The starting design was a 77-residue minibinder directed at a metal-binding protein from Sphingopyxis.

Target sequence: MTSPMTRRHLLGLVAAGSGMALAACKPSSGPSATGEKDAARAPRVDTANARQMLVYRDPECGCCEAWADIARKADYRVVVEDRADMAAVKVRYGVPARLASCHTAVIGGYAIEGHVPMRHVAKLLRDKPRDIRGIAVPGMPRGSPGMEMPDGSVDAFEVMQFSGDGEISEFRA

Starting binder: DDFEEKILKVLRYYKSFKYQYEFLKRQLEELKRNGGDDDDEERRDLEKLVKEYEKQYKEWKKQLKELLKEYKRRKRQ

Predicted structure:
Amino acid sequence: MTSPMTRRHLLGLVAAGSGMALAACKPSSGPSATGEKDAARAPRVDTANARQMLVYRDPECGCCEAWADIARKADYRVVVEDRADMAAVKVRYGVPARLASCHTAVIGGYAIEGHVPMRHVAKLLRDKPRDIRGIAVPGMPRGSPGMEMPDGSVDAFEVMQFSGDGEISEFRA
Amino acid sequence: DDFEEKILKVLRYYKSFKYQYEFLKRQLEELKRNGGDDDDEERRDLEKLVKEYEKQYKEWKKQLKELLKEYKRRKRQ
């Protein structure tokens, strides 16, 4: 009994019963769940979640990891994503050029630009202001989180907020 | 070694300020190429930032050079 002779006519009927199962989930794939195609894949960051943070940076920028570590110590789950196109990232998230810093983070539907203190991040996520797209510390001021100087020097800096229409003002924690 | 840790931290800061200086310089050059009169304040803000970051990355470069000279002295001893 060869398979071709017995099935050469109605194989489409059997395959039609669950024909999609033949396409992707052959023995080489893990279990297929409804709507959950590769459940064993690495977990994705849900940036709508106020505890999960995605940090974009250029890998040549060395200070961004220190800030990410401070965020992890504040109990945020932080994923760092290396990007060569940081200008495009900042445009996508509406970061004004004059507020630009070395990294751009996204959490709770907000952009966090640069070395923002965790108390400001927490206030933003607690208050959830509807008219704010994000907050920023422009540049890399000495003494900002992740920019602690060996000599203890500190620059004055402000945390700024920015709206979807580009308005910029101070964000106080 | 605390001294080697200090060198690595200063190196990290030098690289970060150099990167940010080069990034802002590119943004300024792009703004000048495409900008009109209504971009004058943004251009002046970027020029100020570029100058500030140029000053800072050069200061970190100088500090790194001094640390590397001291490191070489310690290794000879």

The binder's first helix lay along a largely loop-built surface of the target. Near one end, binder K6 met target P150. In the middle, binder Y13, S16, F17 and Q20 gathered around the target's C63, M140, M147 and M149, and farther along, binder F23 rested against target M86, A87 and K90. The second helix added contacts through Y53 and W60.

All structures here were modeled, and every binding outcome is a prediction drawn from those models, not a measurement. Each step made one or two replacements in the reference, meaning the best design so far.

## Step 1: Q27->T

Binding-wise, the Q27->T variant was predicted to be essentially unchanged. This first-helix glutamine had only grazed target A87, and threonine grazed target A97 instead. Neither polar side chain seemed to contribute much, and the starting design remained the reference.

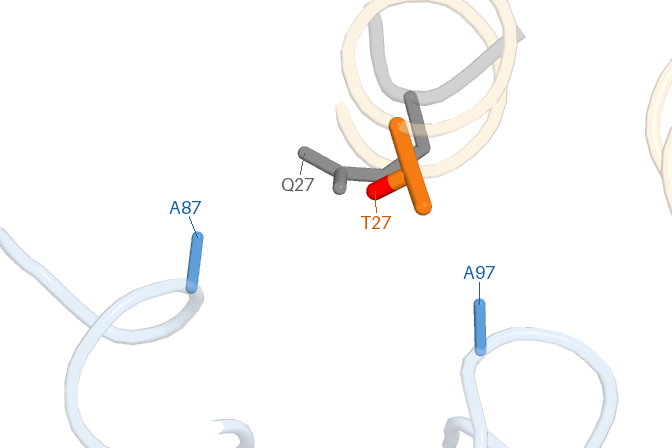
Q27->T near target A87 and A97, with the old side chain gray, the new one orange and target residues blue. In every panel, a dashed line is a polar contact in that particular model; the text goes by what most predictions agree on, which may be fewer bonds.

## Step 2: S16->N

With S16->N, in the first helix, predicted binding worsened. Serine had hydrogen-bonded to the backbone of target G62 and C63 while touching C63 and M140. The asparagine variant could not be placed reliably, perhaps because a larger side chain did not fit so close to the target backbone. Serine stayed.

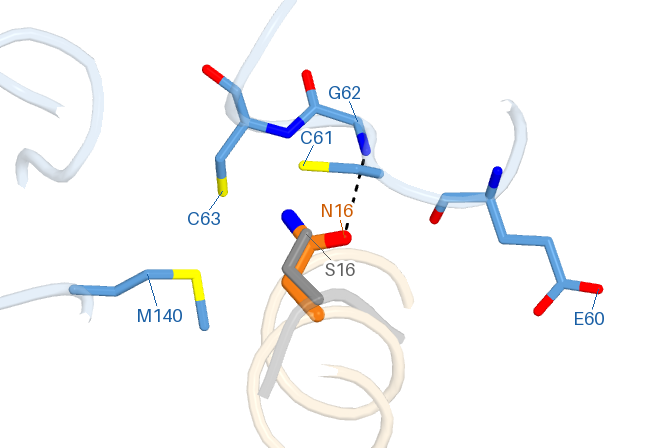
S16->N beside target G62, C63 and M140.

## Step 3: K9->L and R12->K

The modeled affinity of the K9->L, R12->K variant was higher than the reference's. On the first helix, K9 had only brushed target E148 and P150, whereas leucine settled against P150, a plausible nonpolar pairing. Binder K12 kept arginine's contact with target G62 but not with C63. Neither replacement could be credited alone, and both entered the reference.

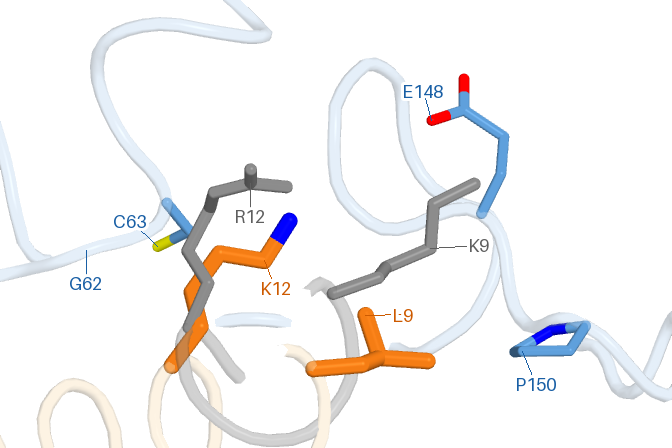
K9->L and R12->K with target G62, C63, E148 and P150.

## Step 4: F17->L

Relative to the reference, F17->L was expected to bind worse. The first-helix phenylalanine had touched both M140 and M147 of the target. Leucine reached only M140, and binder Q20 lost its own contact with that residue. Aromatic rings pair well with methionine, so greasiness alone was probably not enough. F17 was retained.

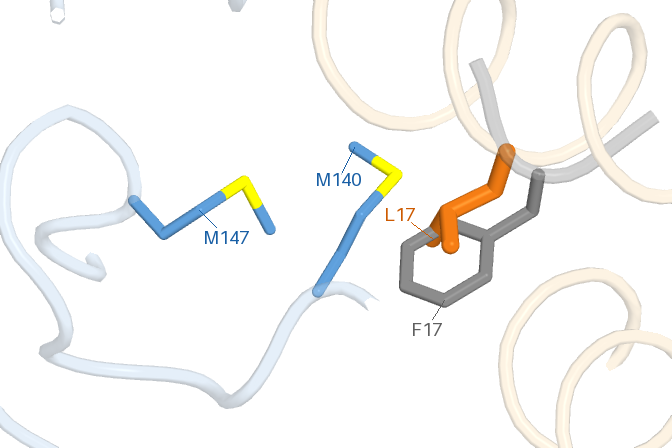
F17->L against target M140 and M147.

## Step 5: F17->V and L49->Y

Placed together in the reference, F17->V and L49->Y appeared strongly unfavorable to predicted binding. No dependable pose emerged. Valine removed the ring from the target's methionines, while tyrosine added bulk where the second helix's L49 had leaned on target R98. The preceding step cast suspicion on valine, but tyrosine may have shared the blame. Both were dropped.

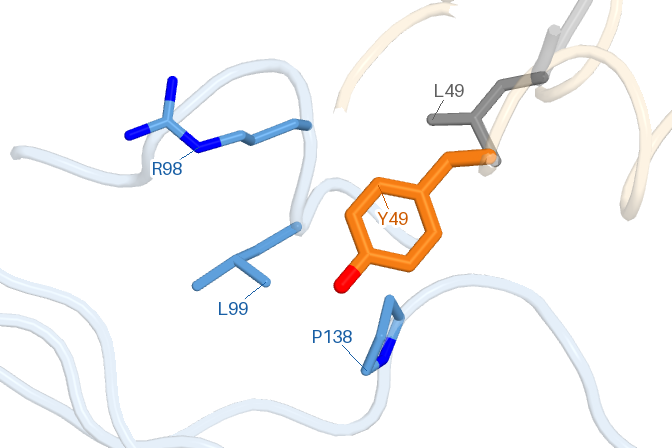
L49->Y near target R98, L99 and P138.

## Step 6: Y13->E

For binding to the target, Y13->E was computed to be highly detrimental. This first-helix tyrosine had lain against target M147 and M149 and hydrogen-bonded to the backbone of E148. With glutamate, the model found no convincing placement. Presumably a negative charge was a poor substitute for a ring beside the methionines, especially near an acidic target residue. Y13 stayed.

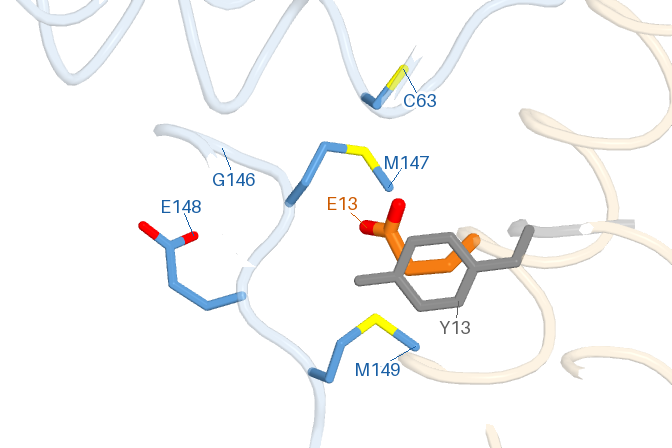
Y13->E beside target M147, E148 and M149.

## Step 7: K12->L and Q27->A

The K12->L, Q27->A variant was impaired in its predicted binding. Leucine still touched target G62, while alanine had no consistent partner. The binder shifted, bringing its L46 onto target A97 and taking its Y19 off target C61. These contacts did not reveal which replacement was responsible, and neither was kept.

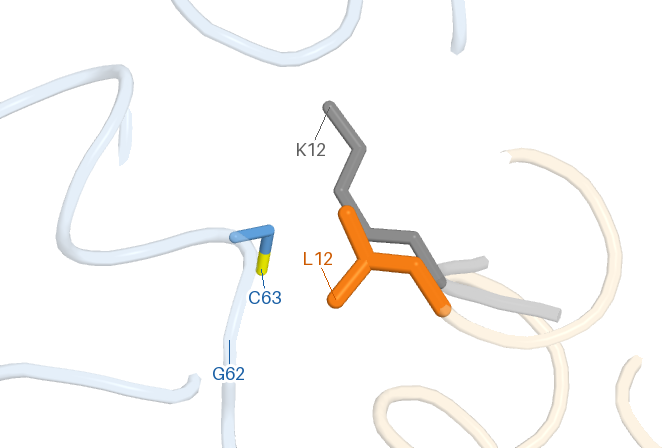
K12->L near target G62 and C63, with the old binder laid onto the new pose.

## Step 8: F23->W

For F23->W, on the first helix, the forecast was weaker binding. Phenylalanine had spanned target M86, A87 and K90. Tryptophan kept K90 and reached A100, but left M86 and A87. The larger ring apparently matched this helical patch less well, so F23 remained.

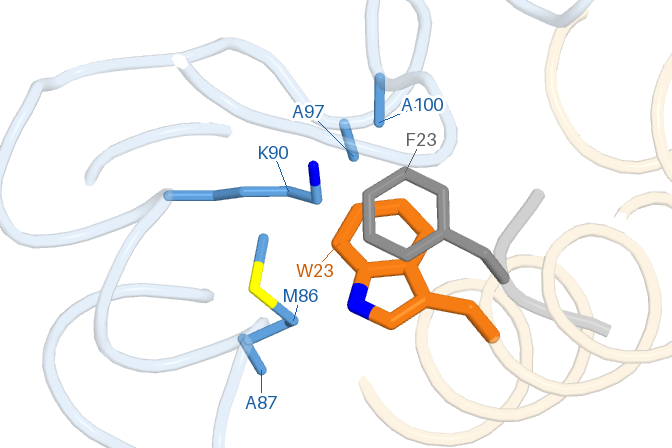
F23->W among target M86, A87, K90 and A100.

## Step 9: F23->N and L46->N

The predicted affinity of the F23->N, L46->N variant was far lower than the reference's, and its pose was uncertain. A small polar amide at binder position 23 would struggle to cover the surface that phenylalanine had covered. L46, on the second helix, had no lasting target contact, but asparagine there could have weakened the helix. The pair was discarded.

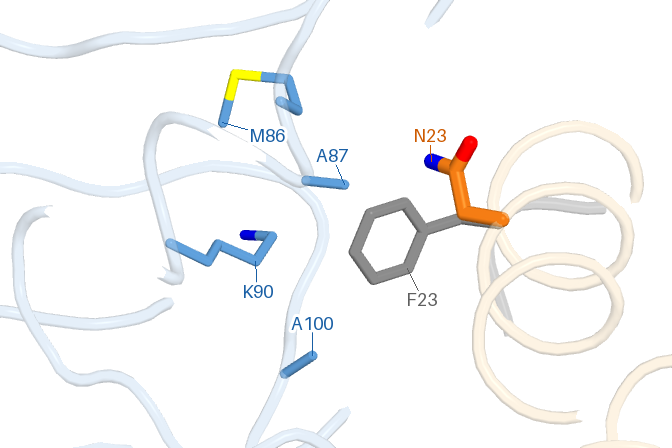
F23->N near target M86, A87 and K90, with the variant laid onto the earlier design's pose.

## Step 10: Q27->W

Compared with the reference, Q27->W was predicted to bind better. Where glutamine had skimmed target A87, tryptophan lay across A87, K90 and A97. Its broad ring probably covered nonpolar surface beyond the reach of glutamine or threonine.

Other binder residues adjusted. Y19 traded target C61 for E60, Q20 traded S101 packing for C102, E42 gained A97, and S16 lost its hydrogen bond to G62. W27 joined the reference.

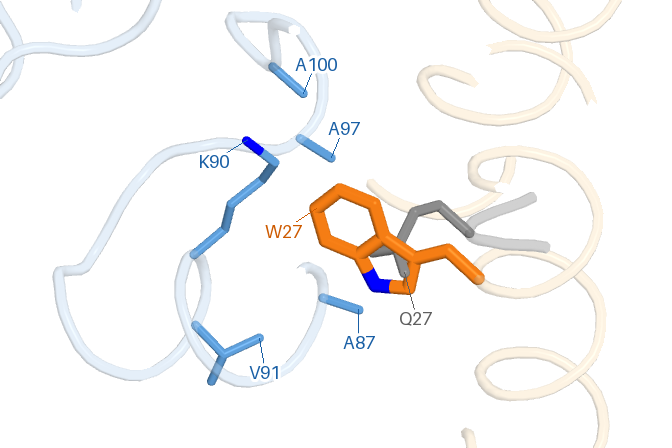
Q27->W with target A87, K90 and A97.

## Step 11: E42->V

In the model, E42->V seemed favorable to binding. This second-helix glutamate had pressed against target A97, which valine only just reached, and binder S16 gained a hydrogen bond to the backbone of target C63. Removing a charge from beside a nonpolar residue may have helped, even with less direct contact. V42 was carried forward.

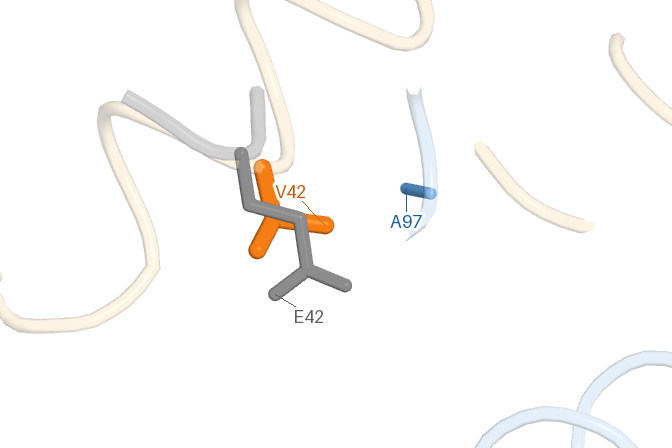
E42->V beside target A97.

## Step 12: L9->M

L9->M was detrimental to predicted binding. Methionine touched target P150 just as leucine had, but the binder moved, and its S16 lost the hydrogen bond to target C63. The local contact did not explain the decline, although the change in seating might have. L9 stayed.

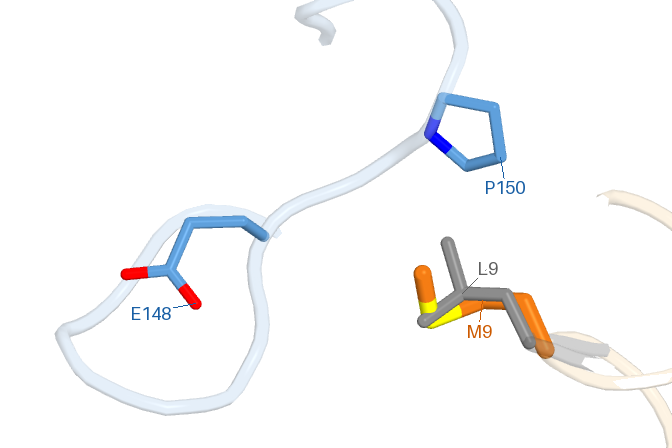
L9->M near target E148 and P150.

## Step 13: L9->K and Y19->H

Binding-wise, the L9->K, Y19->H variant was computed to be about unchanged. Lysine still met target P150. On the same helix, histidine kept tyrosine's contact with target E60 and added packing and a hydrogen bond with D58, suiting that acidic edge. Binder S16 again lost its bond to target C63. Gains and losses may have canceled, and the reference stood.

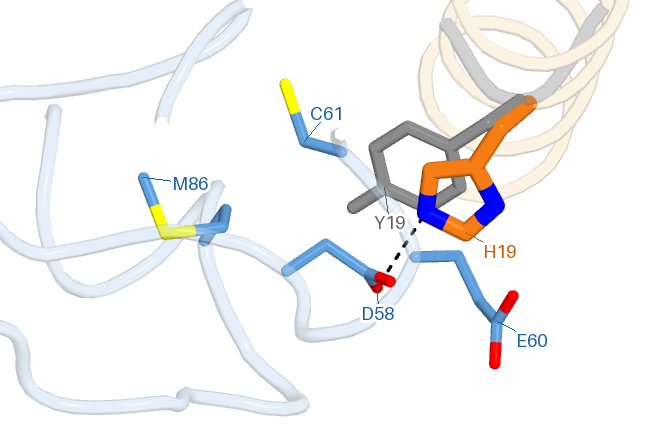
Y19->H near target D58, E60 and C61.

## Step 14: Q20->M and Q63->M

With Q20->M and Q63->M, predicted binding improved. Binder Q20 had hydrogen-bonded to the backbone of target S101 and touched C102 and M140. Methionine gave up the bond but nestled against all three, a reasonable fit for sulfur-rich surroundings. Binder Y53 lost its packing against target M140.

Second-helix position 63 was only marginally in touch with target R142, before and after. M20 was therefore the likelier contributor, though it was not tested alone. Both were adopted.

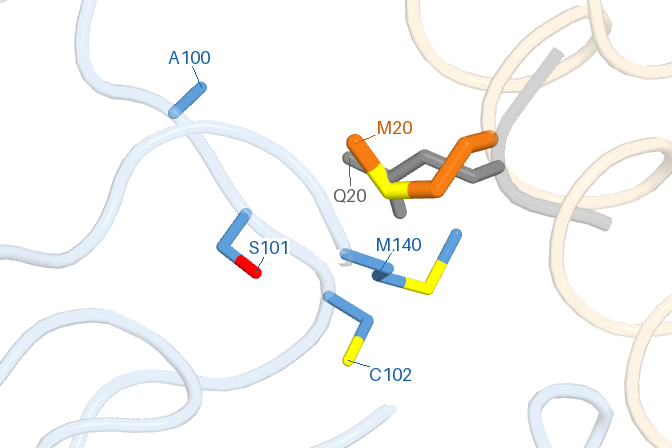
Q20->M among target S101, C102 and M140.

## Step 15: L24->T and L49->M

The expected affinity of the L24->T, L49->M variant was about the same as the reference's. First-helix position 24 had no regular target partner with either side chain. At binder position 49, methionine touched target A97 in place of R98, apparently an even exchange. Neither replacement was kept.

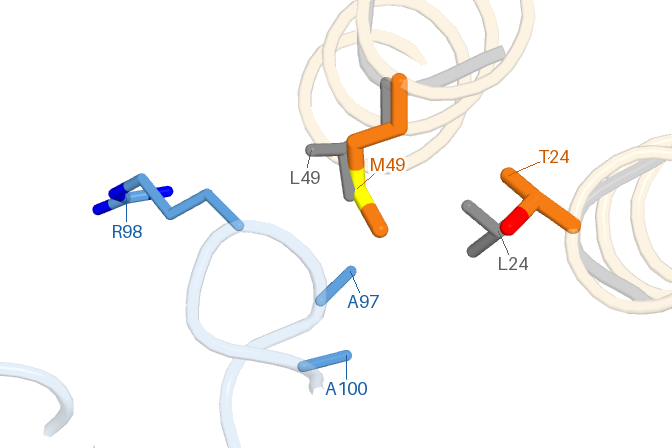
L24->T and L49->M with target A97, R98 and A100.

## Step 16: K6->E and L49->M

Relative to the reference, K6->E with L49->M was predicted to bind about equally well. Binder position 6 stayed against target P150 despite the charge reversal, suggesting that the side chain's carbon stem made the contact. Binder M49 now reached target A97 and A100 as well as R98, but the wider contact brought no net gain. The reference was unchanged.

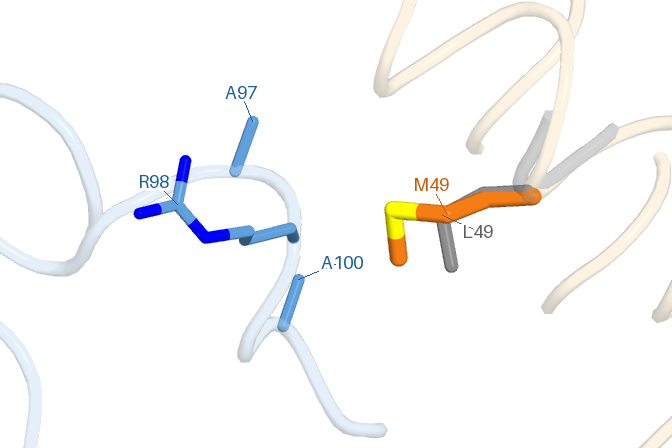
L49->M beside target A97, R98 and A100.

## Step 17: F17->Y and Q56->N

Together, F17->Y and Q56->N seemed inconsequential for predicted binding. Tyrosine lost target M147, as leucine had, but kept an aromatic ring against M140 and hydrogen-bonded to its backbone, which may have compensated. Second-helix position 56 made no sustained target contact in either form. The reference was retained.

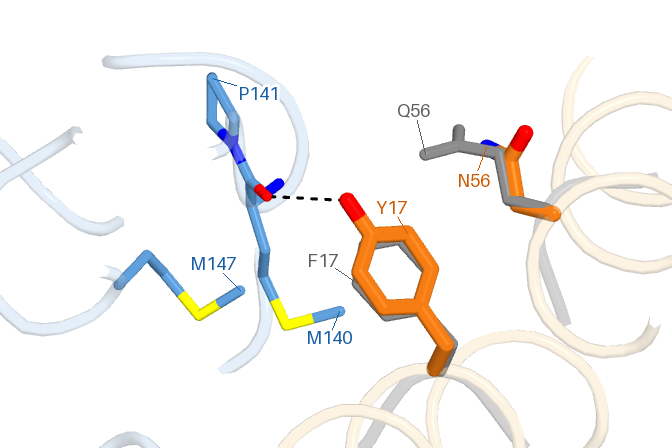
F17->Y and Q56->N with target M140, P141 and M147.

## What the predictions favored

The best design came from step 14 and carried K9->L, R12->K, Q20->M, Q27->W, E42->V and Q63->M. It was predicted to bind far better than the start, with a confidently modeled interface.

Final binder: DDFEEKILLVLKYYKSFKYMYEFLKRWLEELKRNGGDDDDEVRRDLEKLVKEYEKQYKEWKKMLKELLKEYKRRKRQ

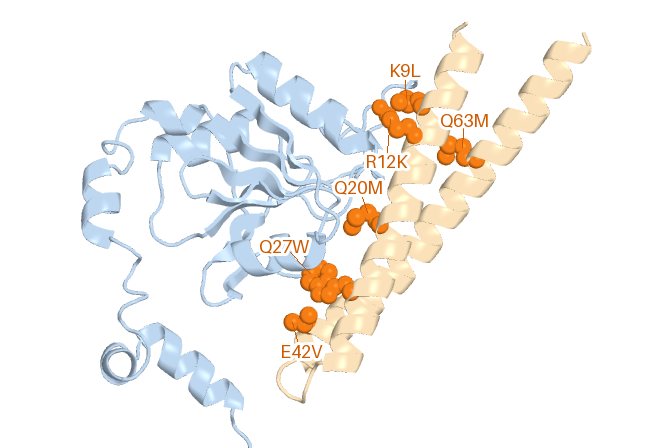
The whole final complex, with the target pale blue, the binder pale orange and side chains that differ from the start as orange spheres.

The binder's first helix carried most of the interface. Against the target's methionine-rich loops, the predictions favored tyrosine at binder position 13, an aromatic ring at 17 and, more tentatively, methionine at 20, with a small serine at 16 next to the backbone of target C63. Against the target's helical patch around A87, K90 and A97, they favored phenylalanine at binder position 23 and tryptophan at 27, with valine over glutamate at 42. Leucine at 9 and lysine at 12 were favored as a pair. Binder positions 6, 19, 24, 49 and 56 tolerated some change in paired replacements.

The predictions argued against a negative charge at binder position 13, a larger side chain at 16, loss of the ring at 17, methionine at 9, and tryptophan or probably a small polar residue at 23. Added bulk was favored where it reached uncovered target surface, but not where it disturbed an already close fit.